A leucine on a helical stretch of replication restart protein PriB, with an aspartate to either side, marks the site considered here. The binder is a 120-residue nanobody, numbered sequentially along its chain rather than by an antibody scheme. Nothing is measured: the complex structures are predictions, and every effect on binding is judged from them.

The target sequence is: MNTLELSARVLECGAMRHTPAGLPALELLLVHESEVVEAGHPRRVELTISAVALGDLALLLADTPLGTEMQVQGFLAPARKDSVKVKLHLQQARRIAGSMGRDPLVG

The starting nanobody is: QVKLQQSGGGLVQPGGSLRLSCAASESIGSINIMGWYRQAPGNQRELVATITYSGRTDYADSVKGRFTISRDNAKNTVYLQMNNLEPGDTAVYYCNLKLYEDLVNKGEYWGQGTQVTVSS

Predicted complex (target, then binder):
């Protein structure tokens, strides 16, 4: 089993590329923030993780405003052969209700 | 239920141009991908171009530089401008709509198909 679920928002979005098979591919930087209890003590967690999306998900994420809160699901793989650094390969994303990015009109 | 109504197409000489249109029967919201696919006899249906609600486009290599996808969101309509047509572009062209709610796919719809024929 290699499955990760994470609440996150897109911090950075790379340029759209294509795989050798012709699928859209998008590199992303995701940020997660939460509070958890670890060994009886509250802890704030801030996590930044590299991610990649393919196909329709790449297109939709590229079209989603930065900062939109999402629940993502995917799997972890090495960033490159033999690397201890990992990349999250996104398989699903769901926008968290009420999360729309910034409103350009103020009052 | 959304219906896609295609128009355009027809017979054209090599080097000619055609414009395809595809209109959704109702408002489709702001989280969707519209596109065009084509299928020649005996071949698999292949992607031609896609466009997101905000106007981000993607093209198959075989049509890049010759075809332009665009959309009018107020009319729920997508267009395909096909220039410098070649006999290899002969196919039935299908409009496609993928709807999403909160980034989750909620439906995929196809138009009826429009024949494009490029004859020497």

That leucine is the target's L60, flanked by D56 and D63, with H18, R94 and R95 on nearby strands. The nanobody meets this surface through CDR1, CDR2 and CDR3, and it serves as the current lead until a design outperforms it. Mutations always refer to the binder.

The first design combines T52R and Y53R in CDR2 with Y100R and D102K in CDR3. T52 touches the target's L59 and D63, Y53 grazes D63, Y100 contacts D56 and L60, and D102 pairs backbones with R95. The variant underperforms in silico and yields no reliable pose. So much positive charge may suit neither the leucines nor R95, although no single mutation can be blamed.

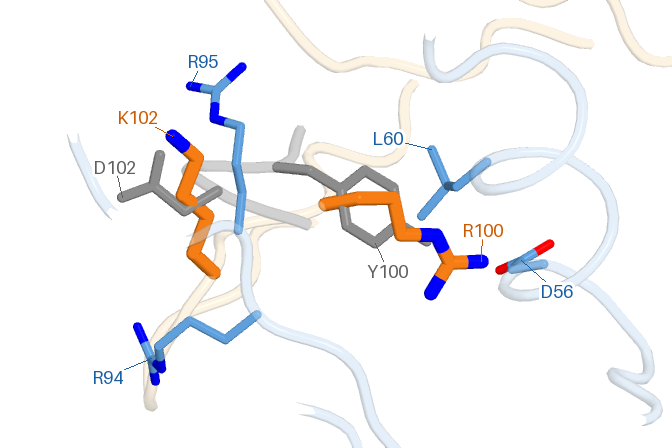
Y100R and D102K are overlaid on the earlier pose near D56, L60, R94 and R95, with old side chains gray, new ones orange and target residues blue. The close-ups each come from a single predicted structure, whose polar contacts are dashed; the text follows the consensus of the predictions, so the two can differ.

Next come I33V in CDR1, S54N in CDR2, and K98R and Y100W in CDR3. I33 rests on the target's D56, L59 and L60, S54 hydrogen-bonds to D63, K98 forms a salt bridge with D56, and Y100 hydrogen-bonds to D56 while covering L60. This design outperforms the start in silico and becomes the current lead. W100 keeps the hydrogen bond and reaches target L57, R98 adds packing to its salt bridge, and binder T52 and Y53 settle onto L60. Meanwhile V33 leaves L59, contact with D63 at positions 52 and 54 recedes, and binder D102 loses its backbone pairing. Better coverage of the helix plausibly outweighs these losses, but the credit belongs to the whole set.

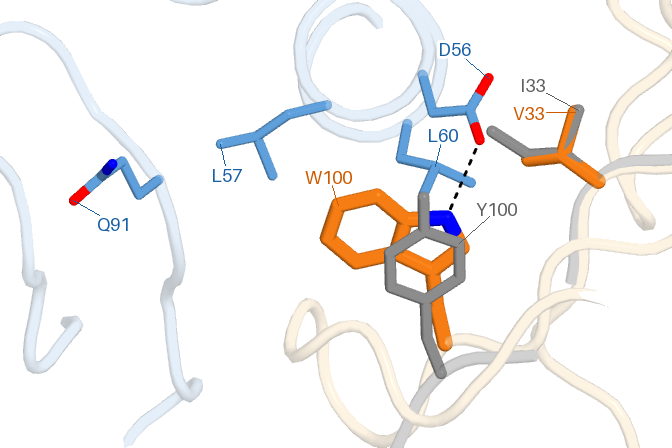
Y100W and I33V appear beside target D56, L57, L60 and Q91, with the old binder overlaid on the new pose.

V33K, R56N, L103V and V104S are then introduced together. V33 touches the target's D56 and L60, while binder R56 bridges to D63. In CDR3, L103 lies against target L60, L61 and A93, and V104 against Q92 and R94. The design underperforms heavily in silico, with no dependable complex. Disturbing several nonpolar contacts and a salt bridge at once is a likely cause.

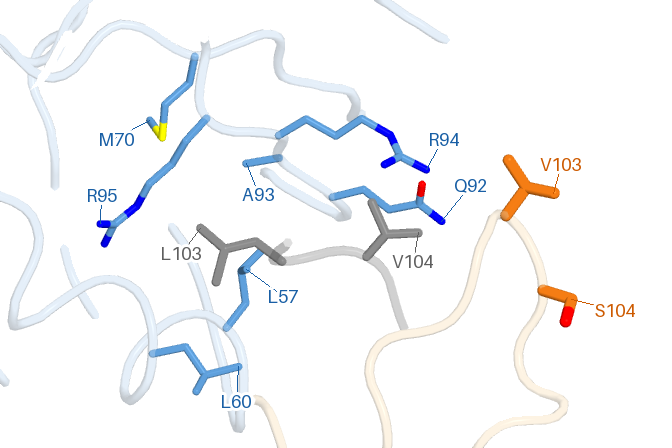
L103V and V104S are overlaid on the earlier pose among target L57, L60, Q92, A93 and R94.

K106Y replaces a CDR3 lysine that sits near the like-charged target R94. In silico, it underperforms the current lead by a wide margin, and its placement is uncertain. Removing a repulsion might have been expected to help, so the contacts do not explain this result.

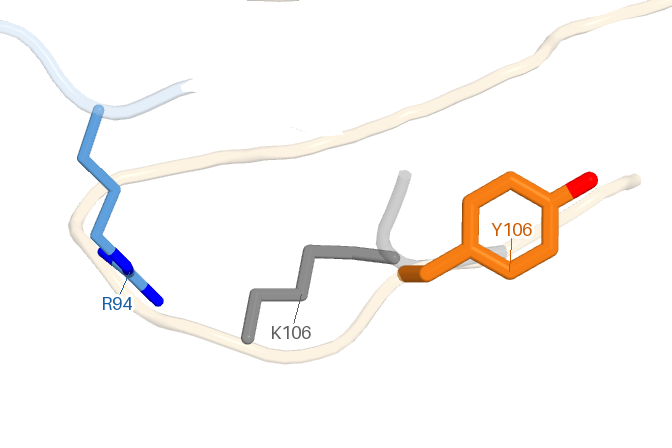
K106Y is overlaid on the earlier pose next to target R94.

E101D shortens a CDR3 glutamate that has no lasting contact with the target. It strongly outperforms the current lead in silico and takes its place. D101 forms a salt bridge with target R94, and binder L103 gains contact with L57 and R95. Since the charge is unchanged, the shorter side chain probably positions the carboxylate better and helps seat the loop.

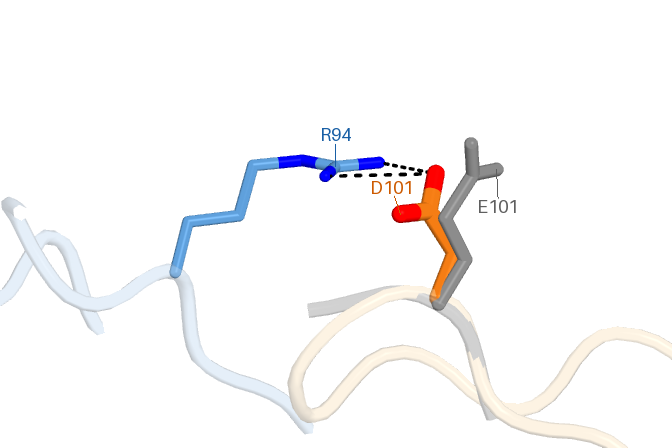
E101D is shown with target R94.

Another design carries D58Q, R98H, L103F and V104Q. D58, in CDR2, hydrogen-bonds to the target's H18, R98 pairs with D56, L103 nestles between helix and strand, and V104 touches Q92 and R94. It underperforms markedly in silico, and no trustworthy pose emerges. A shorter, mostly neutral histidine may fail to replace the arginine, though the other mutations could matter as much.

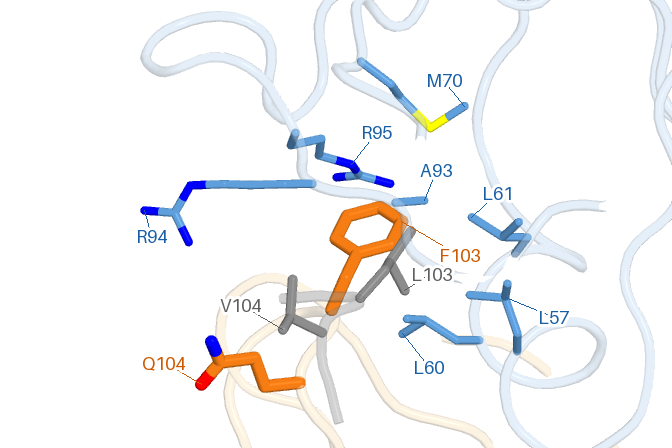
L103F and V104Q are shown with target L57, L60, L61, A93 and R94.

D58Y, R98Y, W100M and D102A alter the binder residues facing target H18 (D58), D56 (R98 and W100) and R95 (D102, which now forms a salt bridge there). The result underperforms severely in silico, leaving the binding mode unresolved. The combined loss of charge pairing and the indole hydrogen bond is a reasonable explanation.

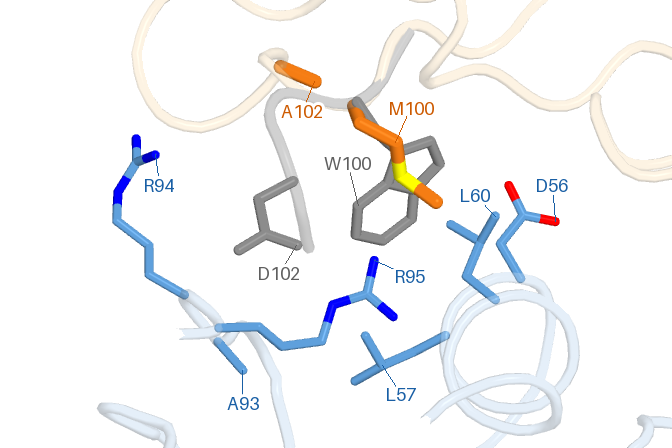
W100M and D102A are overlaid on the earlier pose near target D56, L60, R94 and R95.

L103N changes only the leucine that touches target L57, L60, L61, A93 and R95 and pairs its backbone with A93. This design greatly underperforms in silico and cannot be placed with confidence. Asparagine is close to leucine in size, so the likely cost is putting an amide against nonpolar side chains.

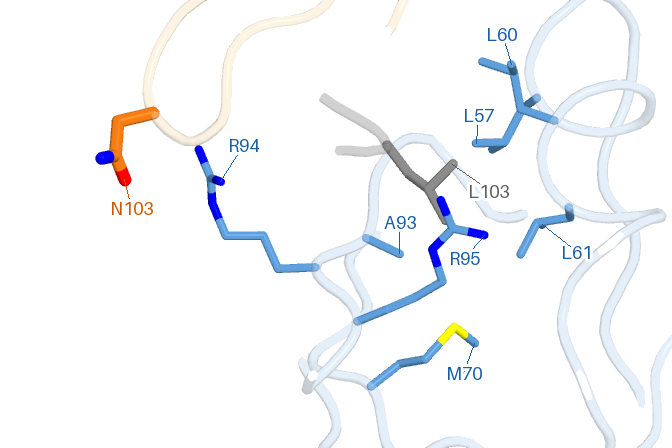
L103N is overlaid on the earlier pose amid target L57, L60, L61 and A93.

D58T, R98N, L103V and V104E again act on the binder's contacts with target H18, D56, the leucine patch and R94, respectively. In silico the combination underperforms substantially, without a credible pose. Any attraction between E104 and target R94 apparently fails to offset the smaller side chains elsewhere.

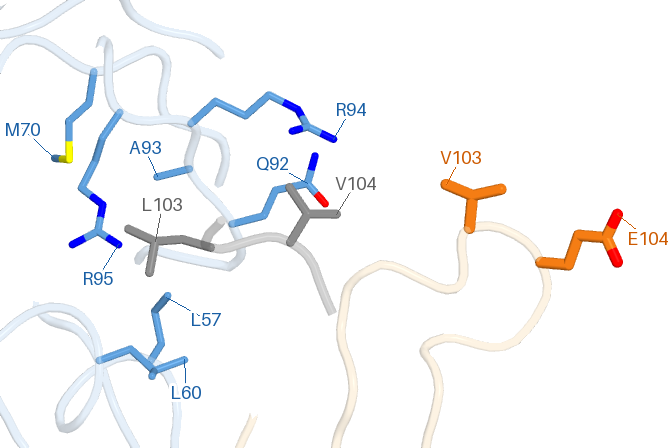
L103V and V104E are overlaid on the earlier pose beside target L57, L60, Q92 and R94.

N54S and D101E restore starting residues, accompanied by R56K and D102G. In the current lead, N54 hydrogen-bonds to target D63, R56 bridges to the same aspartate, and D101 and D102 pair with R94 and R95. The design underperforms sharply in silico, and its orientation is undefined. Undoing E101D probably contributes, and glycine may loosen CDR3.

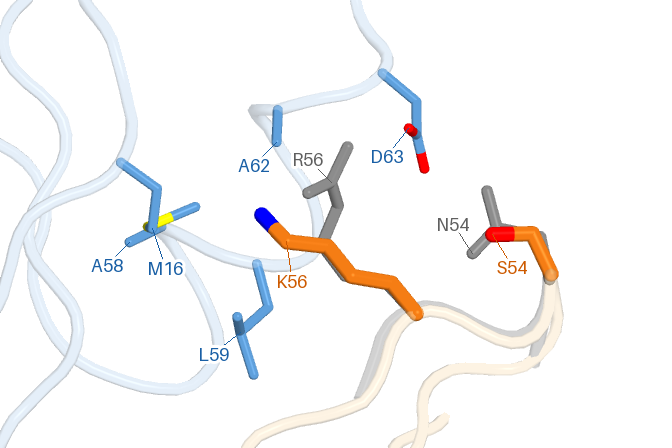
R56K and N54S are overlaid on the earlier pose near target L59, A62 and D63.

V104S, on its own, replaces the valine resting on target Q92 and R94. It underperforms the current lead considerably in silico, with no convincing complex. Valine presumably packs against the aliphatic parts of those side chains and favors an extended backbone, roles that serine fills poorly.

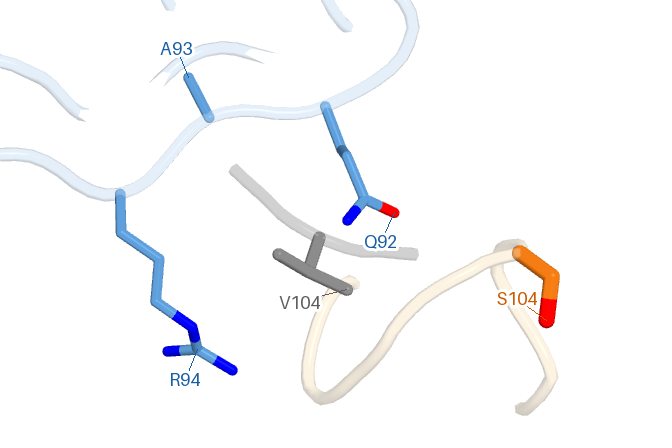
V104S is overlaid on the earlier pose with target Q92, A93 and R94.

L103Q substitutes for the leucine lodged among target L57, L60, L61 and A93. A large drop follows: the design underperforms in silico and finds no well-defined pose. As with asparagine, the amide probably gives up water without gaining a suitable partner.

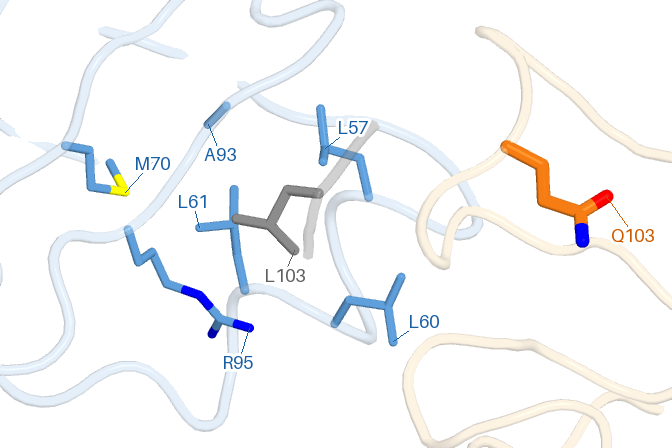
L103Q is overlaid on the earlier pose among target L57, L60, L61 and A93.

I31T in CDR1 joins R56L, D58S and L103F. I31 touches target L60, R56 contacts L59, A62 and D63, D58 meets H18 and L59, and L103 occupies the leucine patch. This variant underperforms by a long way in silico. F103 keeps the leucine's contacts and adds target M70, and S58 still hydrogen-bonds to H18. However, binder T31 and T52 lose L60, and L56 cannot bridge to D63. These losses may explain the outcome, leaving phenylalanine's own effect unknown.

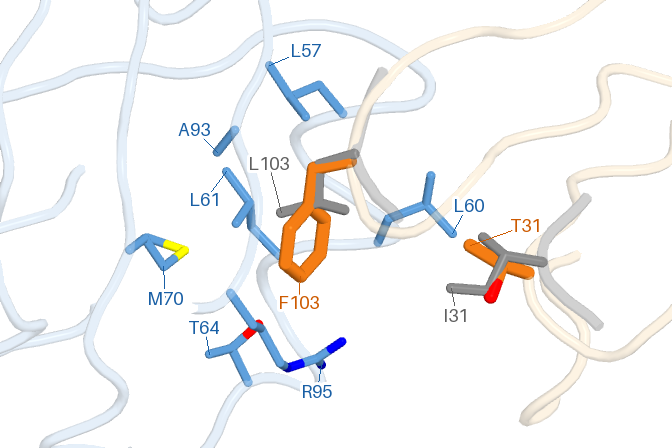
L103F and I31T are shown with target L57, L60, L61, M70 and A93.

N105L changes a CDR3 asparagine with no persistent target contact. The design outperforms the current lead in silico, and the mutation is carried forward. L105 makes no lasting contact either, so the interface offers no explanation, though an effect on loop shape is conceivable.

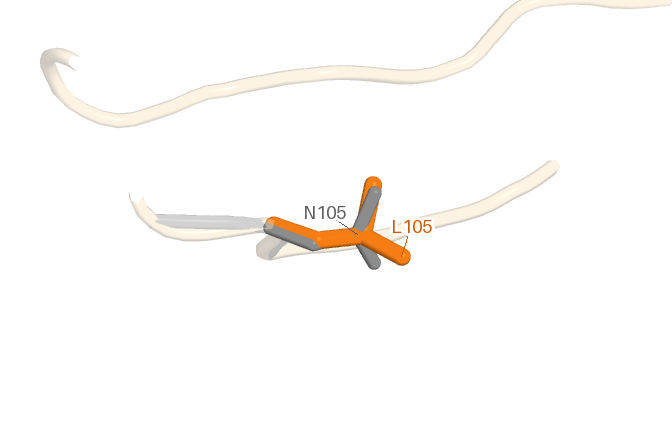
N105L is shown with no target residue near enough to be drawn.

W100N replaces the indole that hydrogen-bonds to target D56 and covers L57 and L60. It underperforms badly in silico, and the model gives no firm pose. Asparagine can donate a hydrogen bond, but probably lacks the reach and broad surface that tyrosine and tryptophan supply.

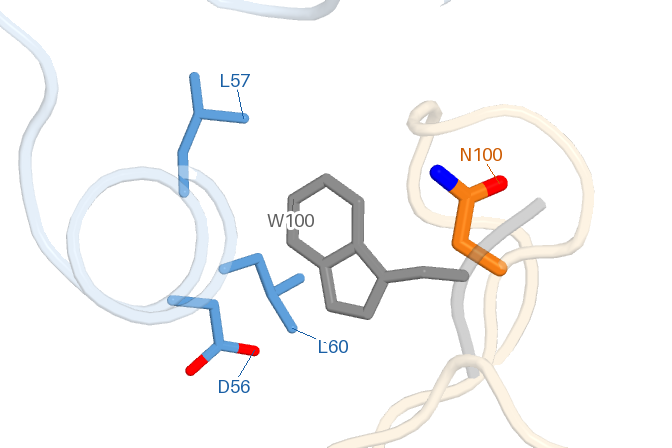
W100N is overlaid on the earlier pose by target D56, L57 and L60.

V33K, now alone, alters the valine touching target D56 and L60. In silico this design underperforms steeply, with an unreliable pose. Despite the nearby aspartate, the position seems to suit a compact nonpolar residue better than a long, charged one.

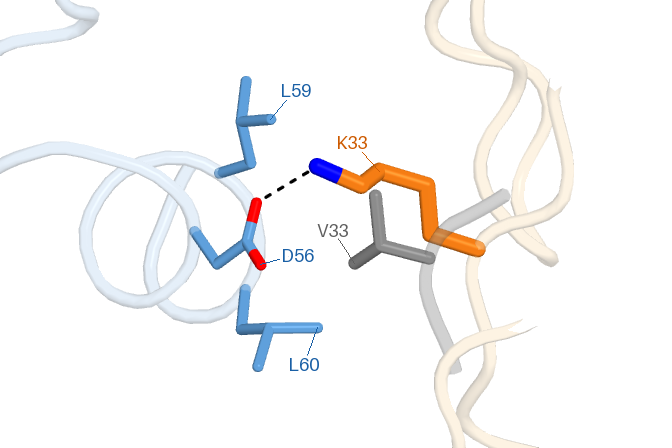
V33K is shown with target D56, L59 and L60.

L103I swaps the leucine contacting target L57, L60, L61, A93 and R95 for its isomer. The design underperforms the current lead by a large margin in silico. I103 retains the backbone pairing with A93 and most of the packing, but loses L60. Branching nearer the backbone probably spoils the fit, suggesting that shape matters alongside hydrophobicity.

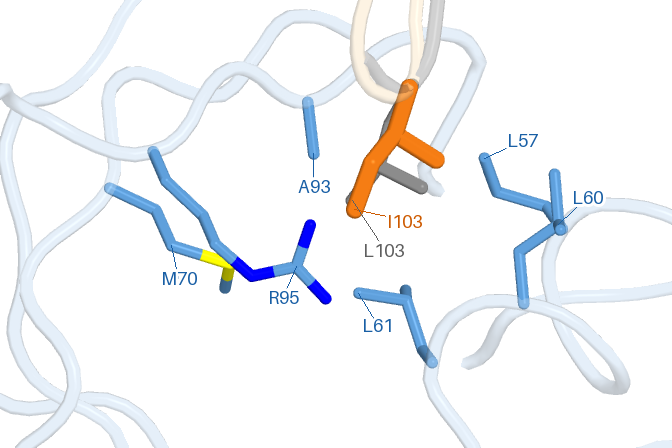
L103I is shown with target L57, L60, L61, A93 and R95.

The best design overall carries I33V, S54N, K98R, Y100W, E101D and N105L. It far outperforms the start in silico, and its interface is predicted with confidence.

Its sequence is: QVKLQQSGGGLVQPGGSLRLSCAASESIGSINVMGWYRQAPGNQRELVATITYNGRTDYADSVKGRFTISRDNAKNTVYLQMNNLEPGDTAVYYCNLRLWDDLVLKGEYWGQGTQVTVSS

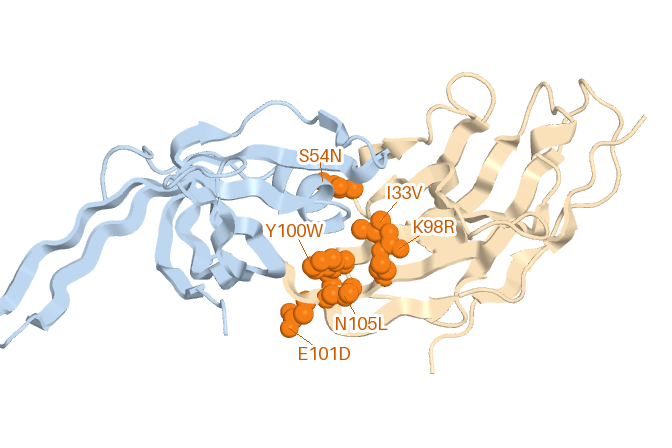
The final complex shows the target in pale blue, the binder in pale orange and the side chains that differ from the start as orange spheres.

The predictions favor a binder that covers the target's leucines and pairs with the charges around them. The nonpolar core is best served by leucine at binder position 103, a large hydrogen-bonding aromatic at 100, and compact hydrophobic residues at 33 and 104. At the rim, aspartate at 101 is preferred to glutamate for meeting target R94. The binder's R98, R56, D102 and D58 complement the target's D56, D63, R95 and H18, respectively, although none is tested alone. Leucine is favored at 105 and lysine over tyrosine at 106, for reasons the contacts leave open. The models argue against small or flexible polar side chains in the core, isoleucine at 103, and combinations that strip away the salt bridges.